Student: Which surface of the target does this nanobody cover?

Tutor: It lies along a strand, a neighbouring helix and nearby loops of microtubule associated protein 1 light chain 3 gamma. All structures and binding outcomes here are computed predictions, not measurements.

Student: Here is the target: MPPPQKIPSVRPFKQRKSLAIRQEEVAGIWAKFPNKIPVIVERYPREKFLPLLDKTKFLVPQELTMTQSLSIIRSRMVLRDTEAFYLLVNNKSLVSMSATMAEIYRDYKDEDGFVYKTYASQETFGCLESSAPLGWEQP

And here is the starting nanobody: QLQLVESGGGLVQAGGSMRLSCAASGFGNIFYMGWHRQAPGKQRELVAKIQGSRTEYDDSVKGRFTISRDNTKNTVYLQMNSLKVEDTAVYYCAALTVYDEIIDYYWGQGTQVTVSS

In silico complex, binder last:
Amino acid sequence: MPPPQKIPSVRPFKQRKSLAIRQEEVAGIWAKFPNKIPVIVERYPREKFLPLLDKTKFLVPQELTMTQSLSIIRSRMVLRDTEAFYLLVNNKSLVSMSATMAEIYRDYKDEDGFVYKTYASQETFGCLESSAPLGWEQP
Amino acid sequence: QLQLVESGGGLVQAGGSMRLSCAASGFGNIFYMGWHRQAPGKQRELVAKIQGSRTEYDDSVKGRFTISRDNTKNTVYLQMNSLKVEDTAVYYCAALTVYDEIIDYYWGQGTQVTVSS
Repeated sequence: MPPPQKIPSVRPFKQRKSLAIRQEEVAGIWAKFPNKIPVIVERYPREKFLPLLDKTKFLVPQELTMTQSLSIIRSRMVLRDTEAFYLLVNNKSLVSMSATMAEIYRDYKDEDGFVYKTYASQETFGCLESSAPLGWEQP
Repeated sequence: QLQLVESGGGLVQAGGSMRLSCAASGFGNIFYMGWHRQAPGKQRELVAKIQGSRTEYDDSVKGRFTISRDNTKNTVYLQMNSLKVEDTAVYYCAALTVYDEIIDYYWGQGTQVTVSS
């Protein structure tokens, strides 16, 4: 019996595109949308339960909060009301759910000009013990 | 053309009631609508928001303010009861829109609410 093979996952955005190309994309975004923050939203690399999003690249207003980001991302997945996920910045940091994209951009933007967010299920981050329910969206 | 038009503000005595309205026109992709306020010398803060049947309120207004939506008119309302002098502010309607990968925030022009003792 052959070993199970997963359908090849989409490689991370940074592995698919060089720094120069990513910087050029950000410059093009700012030329057209000067008041938007460019955000890459990806599934956590070892995530086994949550679906891939239909889009990776998002353009967001500076006032958008992490709570609102979670809600928008959730709306693009077909999840039950009781299902929840974490939304991480830079693939590891939980930030305040009240943080705005302006604050996140200031503190976490990549050298290419994007902000990177990663979503993951509780099962994938089972070892992540939080003293507060930050990063959770309650149905 | 996309517009949010607030109405209903004015002067009211403490303990009184007031209803704000916000009519949204030209929008086809509203994710939610809400009310924010800005008191003199303070930053603009969320007061209430509505998304579908879900509502959320700032703690300072819970039990006194009610947000509601008339989907047939694409209009949201803020019913403000038991008004306090501290509620004096310019109240702004806001809409968060999602069109594919582009997310936008839209603001109305604001309506003054003044609560006198």

Numbering runs sequentially along each chain, without an antibody scheme. Each step is compared with the reference, the best design so far. What do the binder replacements R54Y and Y105G do?

Tutor: Together they are predicted to weaken binding, so the reference stays. In CDR3, Tyr105 rests against the target's Pro61, Glu63 and Gln68 and hydrogen-bonds to Gln68; glycine only grazes the first two. The binder's Trp107 also loses its hydrogen bond to target Glu63, and CDR2 position 54 loses a faint contact with target Asp81. The missing ring is a plausible cause, though the replacements are not separated.

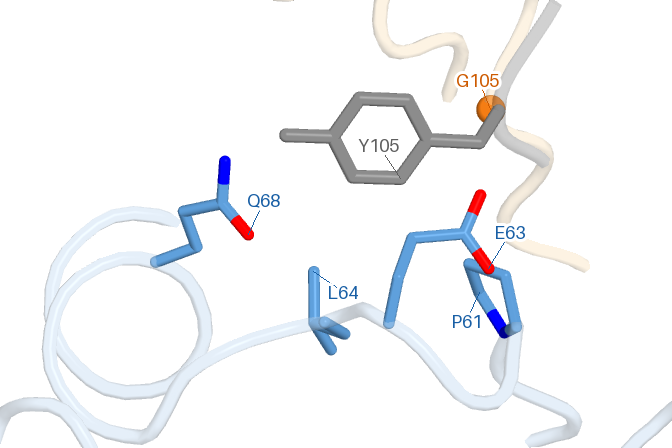
Y105G beside target Pro61, Glu63, Leu64 and Gln68, with the old side chain gray, the new one orange and target residues blue. These views use one predicted model apiece and draw its polar contacts as dashes; the text counts only contacts that most of the models share.

Student: What about D104S?

Tutor: It is predicted to strengthen binding and becomes the reference. This CDR3 residue trades a salt bridge with target Lys36 for a hydrogen bond, while the binder's Ile102 and Ile103 gain contacts with target Leu59 and Leu64, respectively. A small, neutral polar residue may let the loop settle closer.

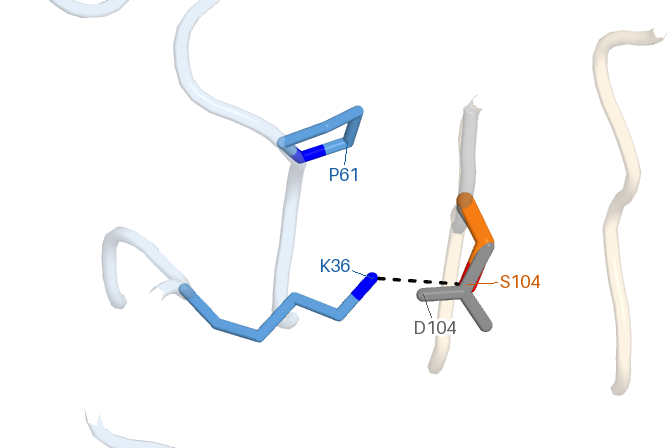
D104S with target Lys36 and Pro61.

Student: And F31M, in CDR1?

Tutor: Weaker binding is predicted, so Phe31 stays. Its ring lies against Ser71, Ile72 and Ser75 on the target helix. Methionine misses Ser75, and binder Ile103 loses target Leu64. A broad, rigid ring probably covers this patch better than a flexible chain.

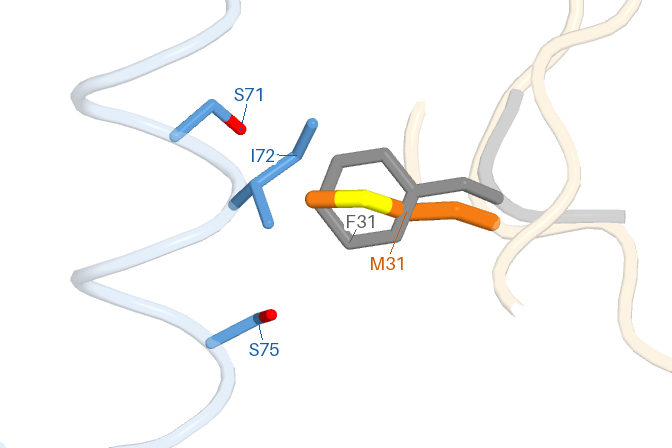
F31M with target Ser71, Ile72 and Ser75.

Student: How do Q51R and Y105F fare together?

Tutor: Predicted binding is about the same, and neither is kept. In CDR2, Gln51 has no lasting target contact, and arginine merely brushes target Ser75. Phe105 gives up the hydrogen bond to target Gln68 but retains the ring's packing and adds target Leu64.

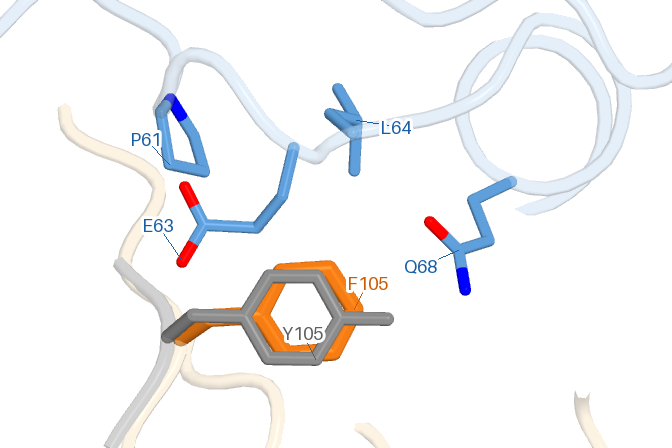
Y105F with target Pro61, Glu63, Leu64 and Gln68.

Student: What happens with D100E and I103P?

Tutor: This CDR3 pair is predicted to weaken binding greatly and is dropped. In the reference, Asp100 forms a salt bridge with target Lys55 and a backbone hydrogen bond to target Arg76. Ile103 nestles among the target's Phe58, Val60, Pro61, Leu64 and Ile72, pairing backbones with Leu59. The variant cannot be placed reliably, so its contacts are unknown. Proline lacks an amide hydrogen and could disrupt strand pairing, but either replacement may be responsible.

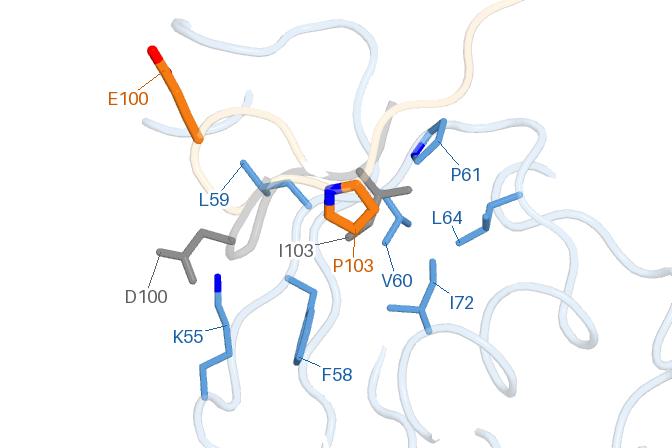
I103P and D100E with target Lys55, Phe58, Leu59, Val60, Pro61, Leu64 and Ile72.

Student: What does Y32T do?

Tutor: It is predicted to weaken binding, leaving the reference in place. Tyr32 in CDR1 touches target Gln68 and hydrogen-bonds to it. Threonine makes no persistent contact, probably because it is too short.

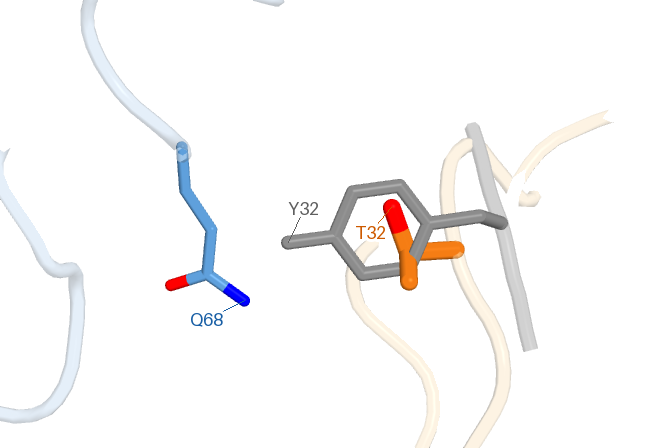
Y32T with target Gln68.

Student: And Y105F alone?

Tutor: Binding is predicted to stay level, so Tyr105 remains. Phenylalanine again exchanges the hydrogen bond to target Gln68 for contact with target Leu64. The ring seems to matter more here than its hydroxyl.

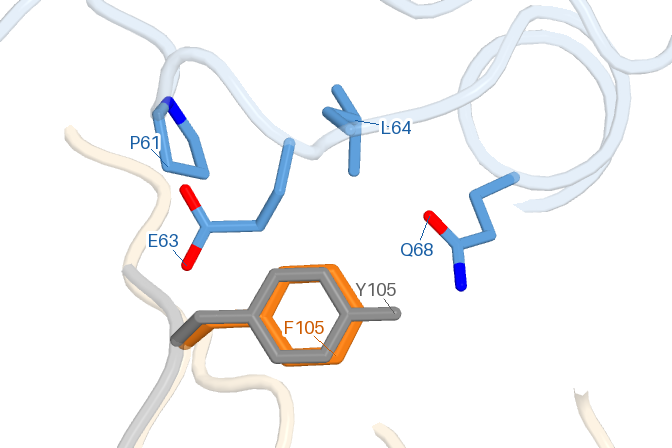
Y105F beside target Pro61, Glu63, Leu64 and Gln68.

Student: What about E56D?

Tutor: This step leaves predicted binding essentially unchanged and is not carried forward. Neither acid engages the target steadily from this CDR2 position.

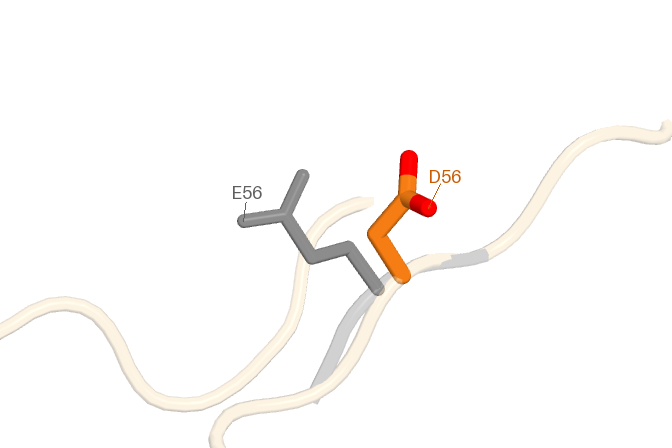
E56D, with no target residue near enough to be drawn.

Student: How about E101T with I103Y?

Tutor: The pair is predicted to strengthen binding, and both enter the reference. Like the glutamate, Thr101 touches target Phe58, but it adds packing against target Lys55 and a hydrogen bond to the backbone of target Lys57. Tyr103 keeps the target's Val60 and Ile72, sheds isoleucine's other packing, and hydrogen-bonds to target Arg76. Both positions still pair backbones with target Leu59. Elsewhere, binder Val98 and Tyr105 lose packing against target Ile72 and Gln68, respectively. The new hydrogen bonds may outweigh these losses, though neither replacement can be credited alone.

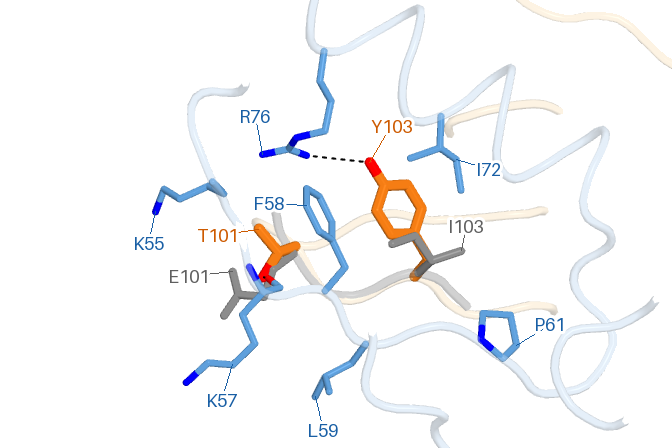
I103Y and E101T with target Lys55, Lys57, Phe58, Leu59, Pro61, Ile72 and Arg76.

Student: What follows from R54K and Y103F?

Tutor: Binding is predicted to weaken sharply, and neither is kept. In this reference, binder Arg54 forms a salt bridge with target Asp81, which lysine does not maintain. Phe103 picks up target Phe58 but loses the hydrogen bond to target Arg76. Either loss could contribute.

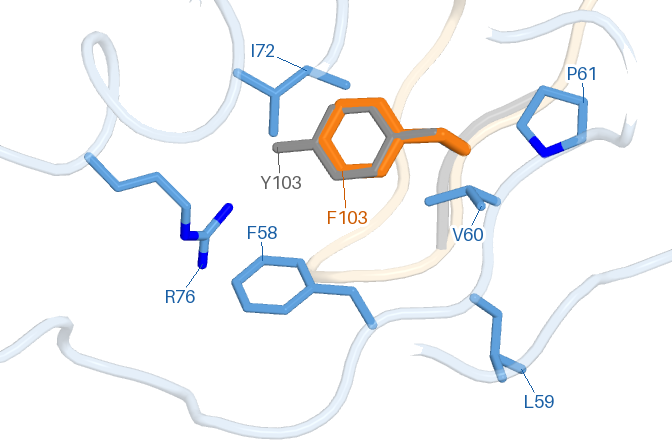
Y103F with target Phe58, Leu59, Val60, Pro61, Ile72 and Arg76.

Student: And L96I with S104I?

Tutor: They are predicted to weaken binding greatly, so the reference holds. The nanobody sits differently, with CDR3 position 96 moving from the target's Pro61 and Leu64 to its Ile72. Ile104 lies against the target's Phe33, Lys36 and Leu59, without serine's hydrogen bond to Lys36. Branching close to the backbone may suit one or both sites poorly.

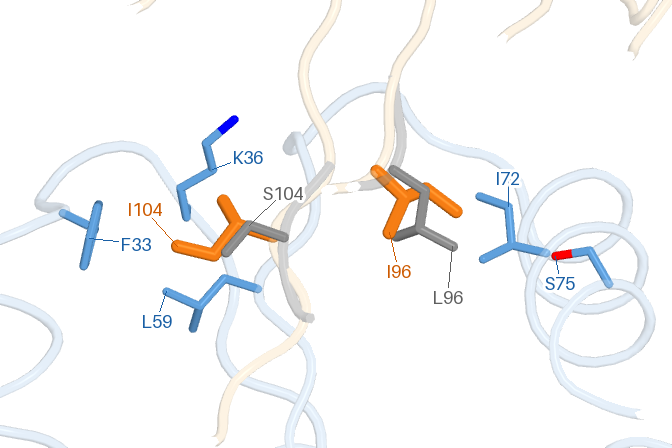
S104I and L96I, with the old binder laid onto the new pose, near target Phe33, Lys36, Leu59, Ile72 and Ser75.

Student: What does Y103F do by itself?

Tutor: It is predicted to weaken binding, so Tyr103 stays. Phenylalanine preserves the backbone bonds and adds target Phe58, and binder Tyr105 gains packing against target Leu64 and Gln68. Apparently none of this makes up for the hydroxyl's bond to target Arg76. The larger drop alongside R54K suggests that replacement carries its own cost.

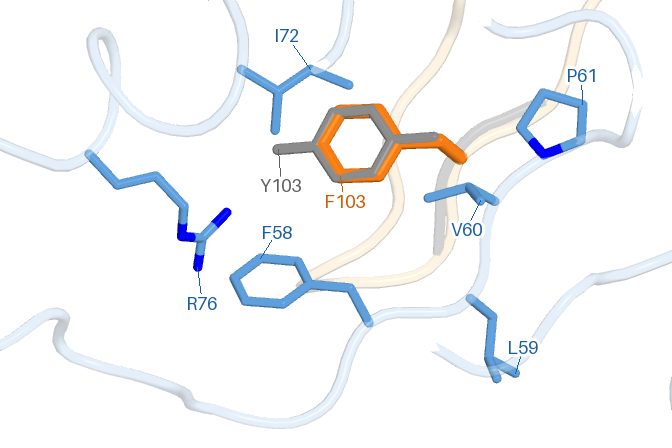
Y103F beside target Phe58, Leu59, Val60, Pro61, Ile72 and Arg76.

Student: What about D100Q?

Tutor: Much weaker binding is predicted, and Asp100 is retained. Aspartate holds the target's Lys55 and Arg76, whereas the variant has no dependable placement. Neutral glutamine cannot form the Lys55 salt bridge. It is also longer, like the earlier glutamate, so both charge and length may matter.

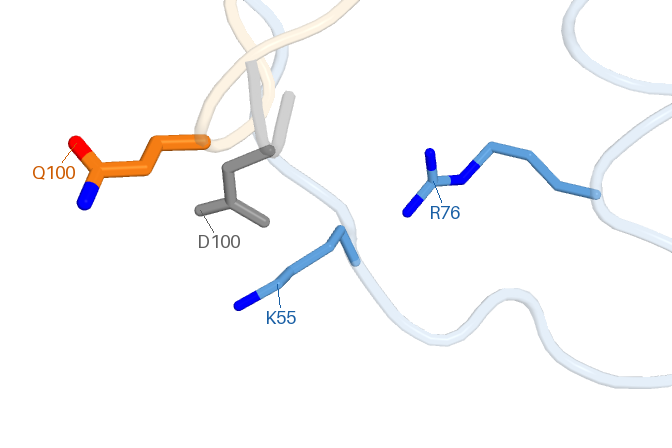
D100Q with target Lys55 and Arg76.

Student: And Y32E?

Tutor: This replacement is predicted to strengthen binding and joins the reference. Glutamate loses tyrosine's packing against target Gln68 but keeps the hydrogen bond, which threonine lacks. Reaching Gln68 seems useful, though the contacts do not explain why glutamate beats tyrosine.

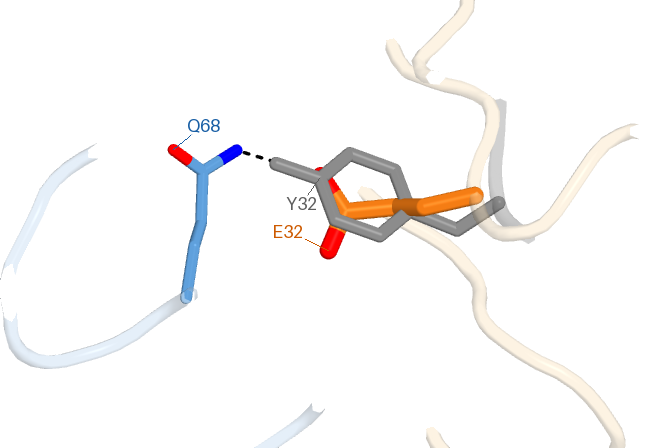
Y32E with target Gln68.

Student: What happens with L96Y?

Tutor: It is predicted to weaken binding severely and is discarded. Tyrosine keeps leucine's contacts with target Pro61 and Leu64 and adds packing and a hydrogen bond with target Gln68. However, binder Asp100 loses its salt bridge to target Lys55, perhaps because the extra bulk shifts CDR3.

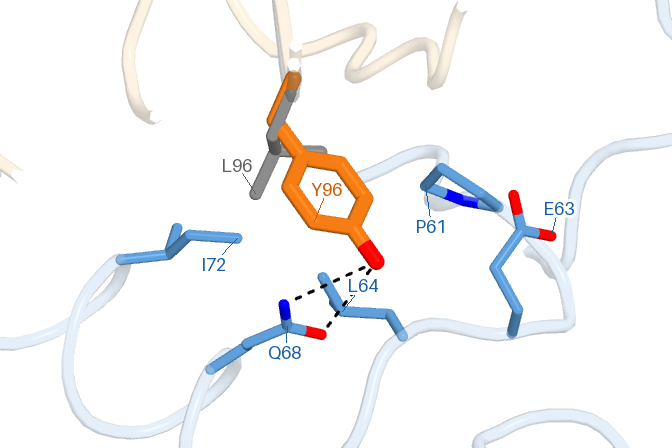
L96Y with target Pro61, Glu63, Leu64, Gln68 and Ile72.

Student: Which design is best overall?

Tutor: The one carrying Y32E, E101T, I103Y and D104S. It is predicted to bind far more strongly than the start, with a confidently modelled interface. Its sequence is: QLQLVESGGGLVQAGGSMRLSCAASGFGNIFEMGWHRQAPGKQRELVAKIQGSRTEYDDSVKGRFTISRDNTKNTVYLQMNSLKVEDTAVYYCAALTVYDTIYSYYWGQGTQVTVSS

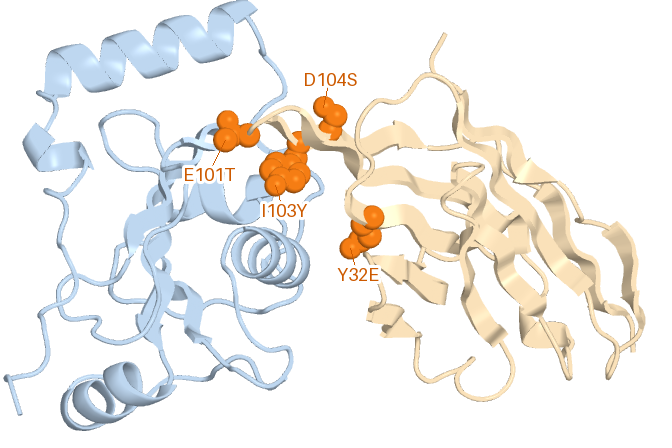
The final complex, with the target pale blue, the binder pale orange and side chains that differ from the start as orange spheres.

Student: So what does this target want from a binder?

Tutor: The predictions favor a CDR3 that pairs backbones with target Leu59 through positions 101 and 103. Along it, they favor Asp100 for target Lys55, Thr101 together with a Tyr103 whose hydroxyl reaches target Arg76, and a small polar Ser104 for target Lys36. Leu96 and an aromatic ring at 105 cover the patch around target Pro61. In CDR1, they favor Phe31 against the helix and a residue at 32 that can hydrogen-bond to target Gln68, with glutamate the best tried.

They disfavor methionine at 31, threonine at 32, tyrosine at 96, glutamine at 100 and removing the hydroxyl at 103. Lysine at 54, proline at 103, isoleucine at 104 and glycine at 105 also look risky, although each appears only alongside another replacement.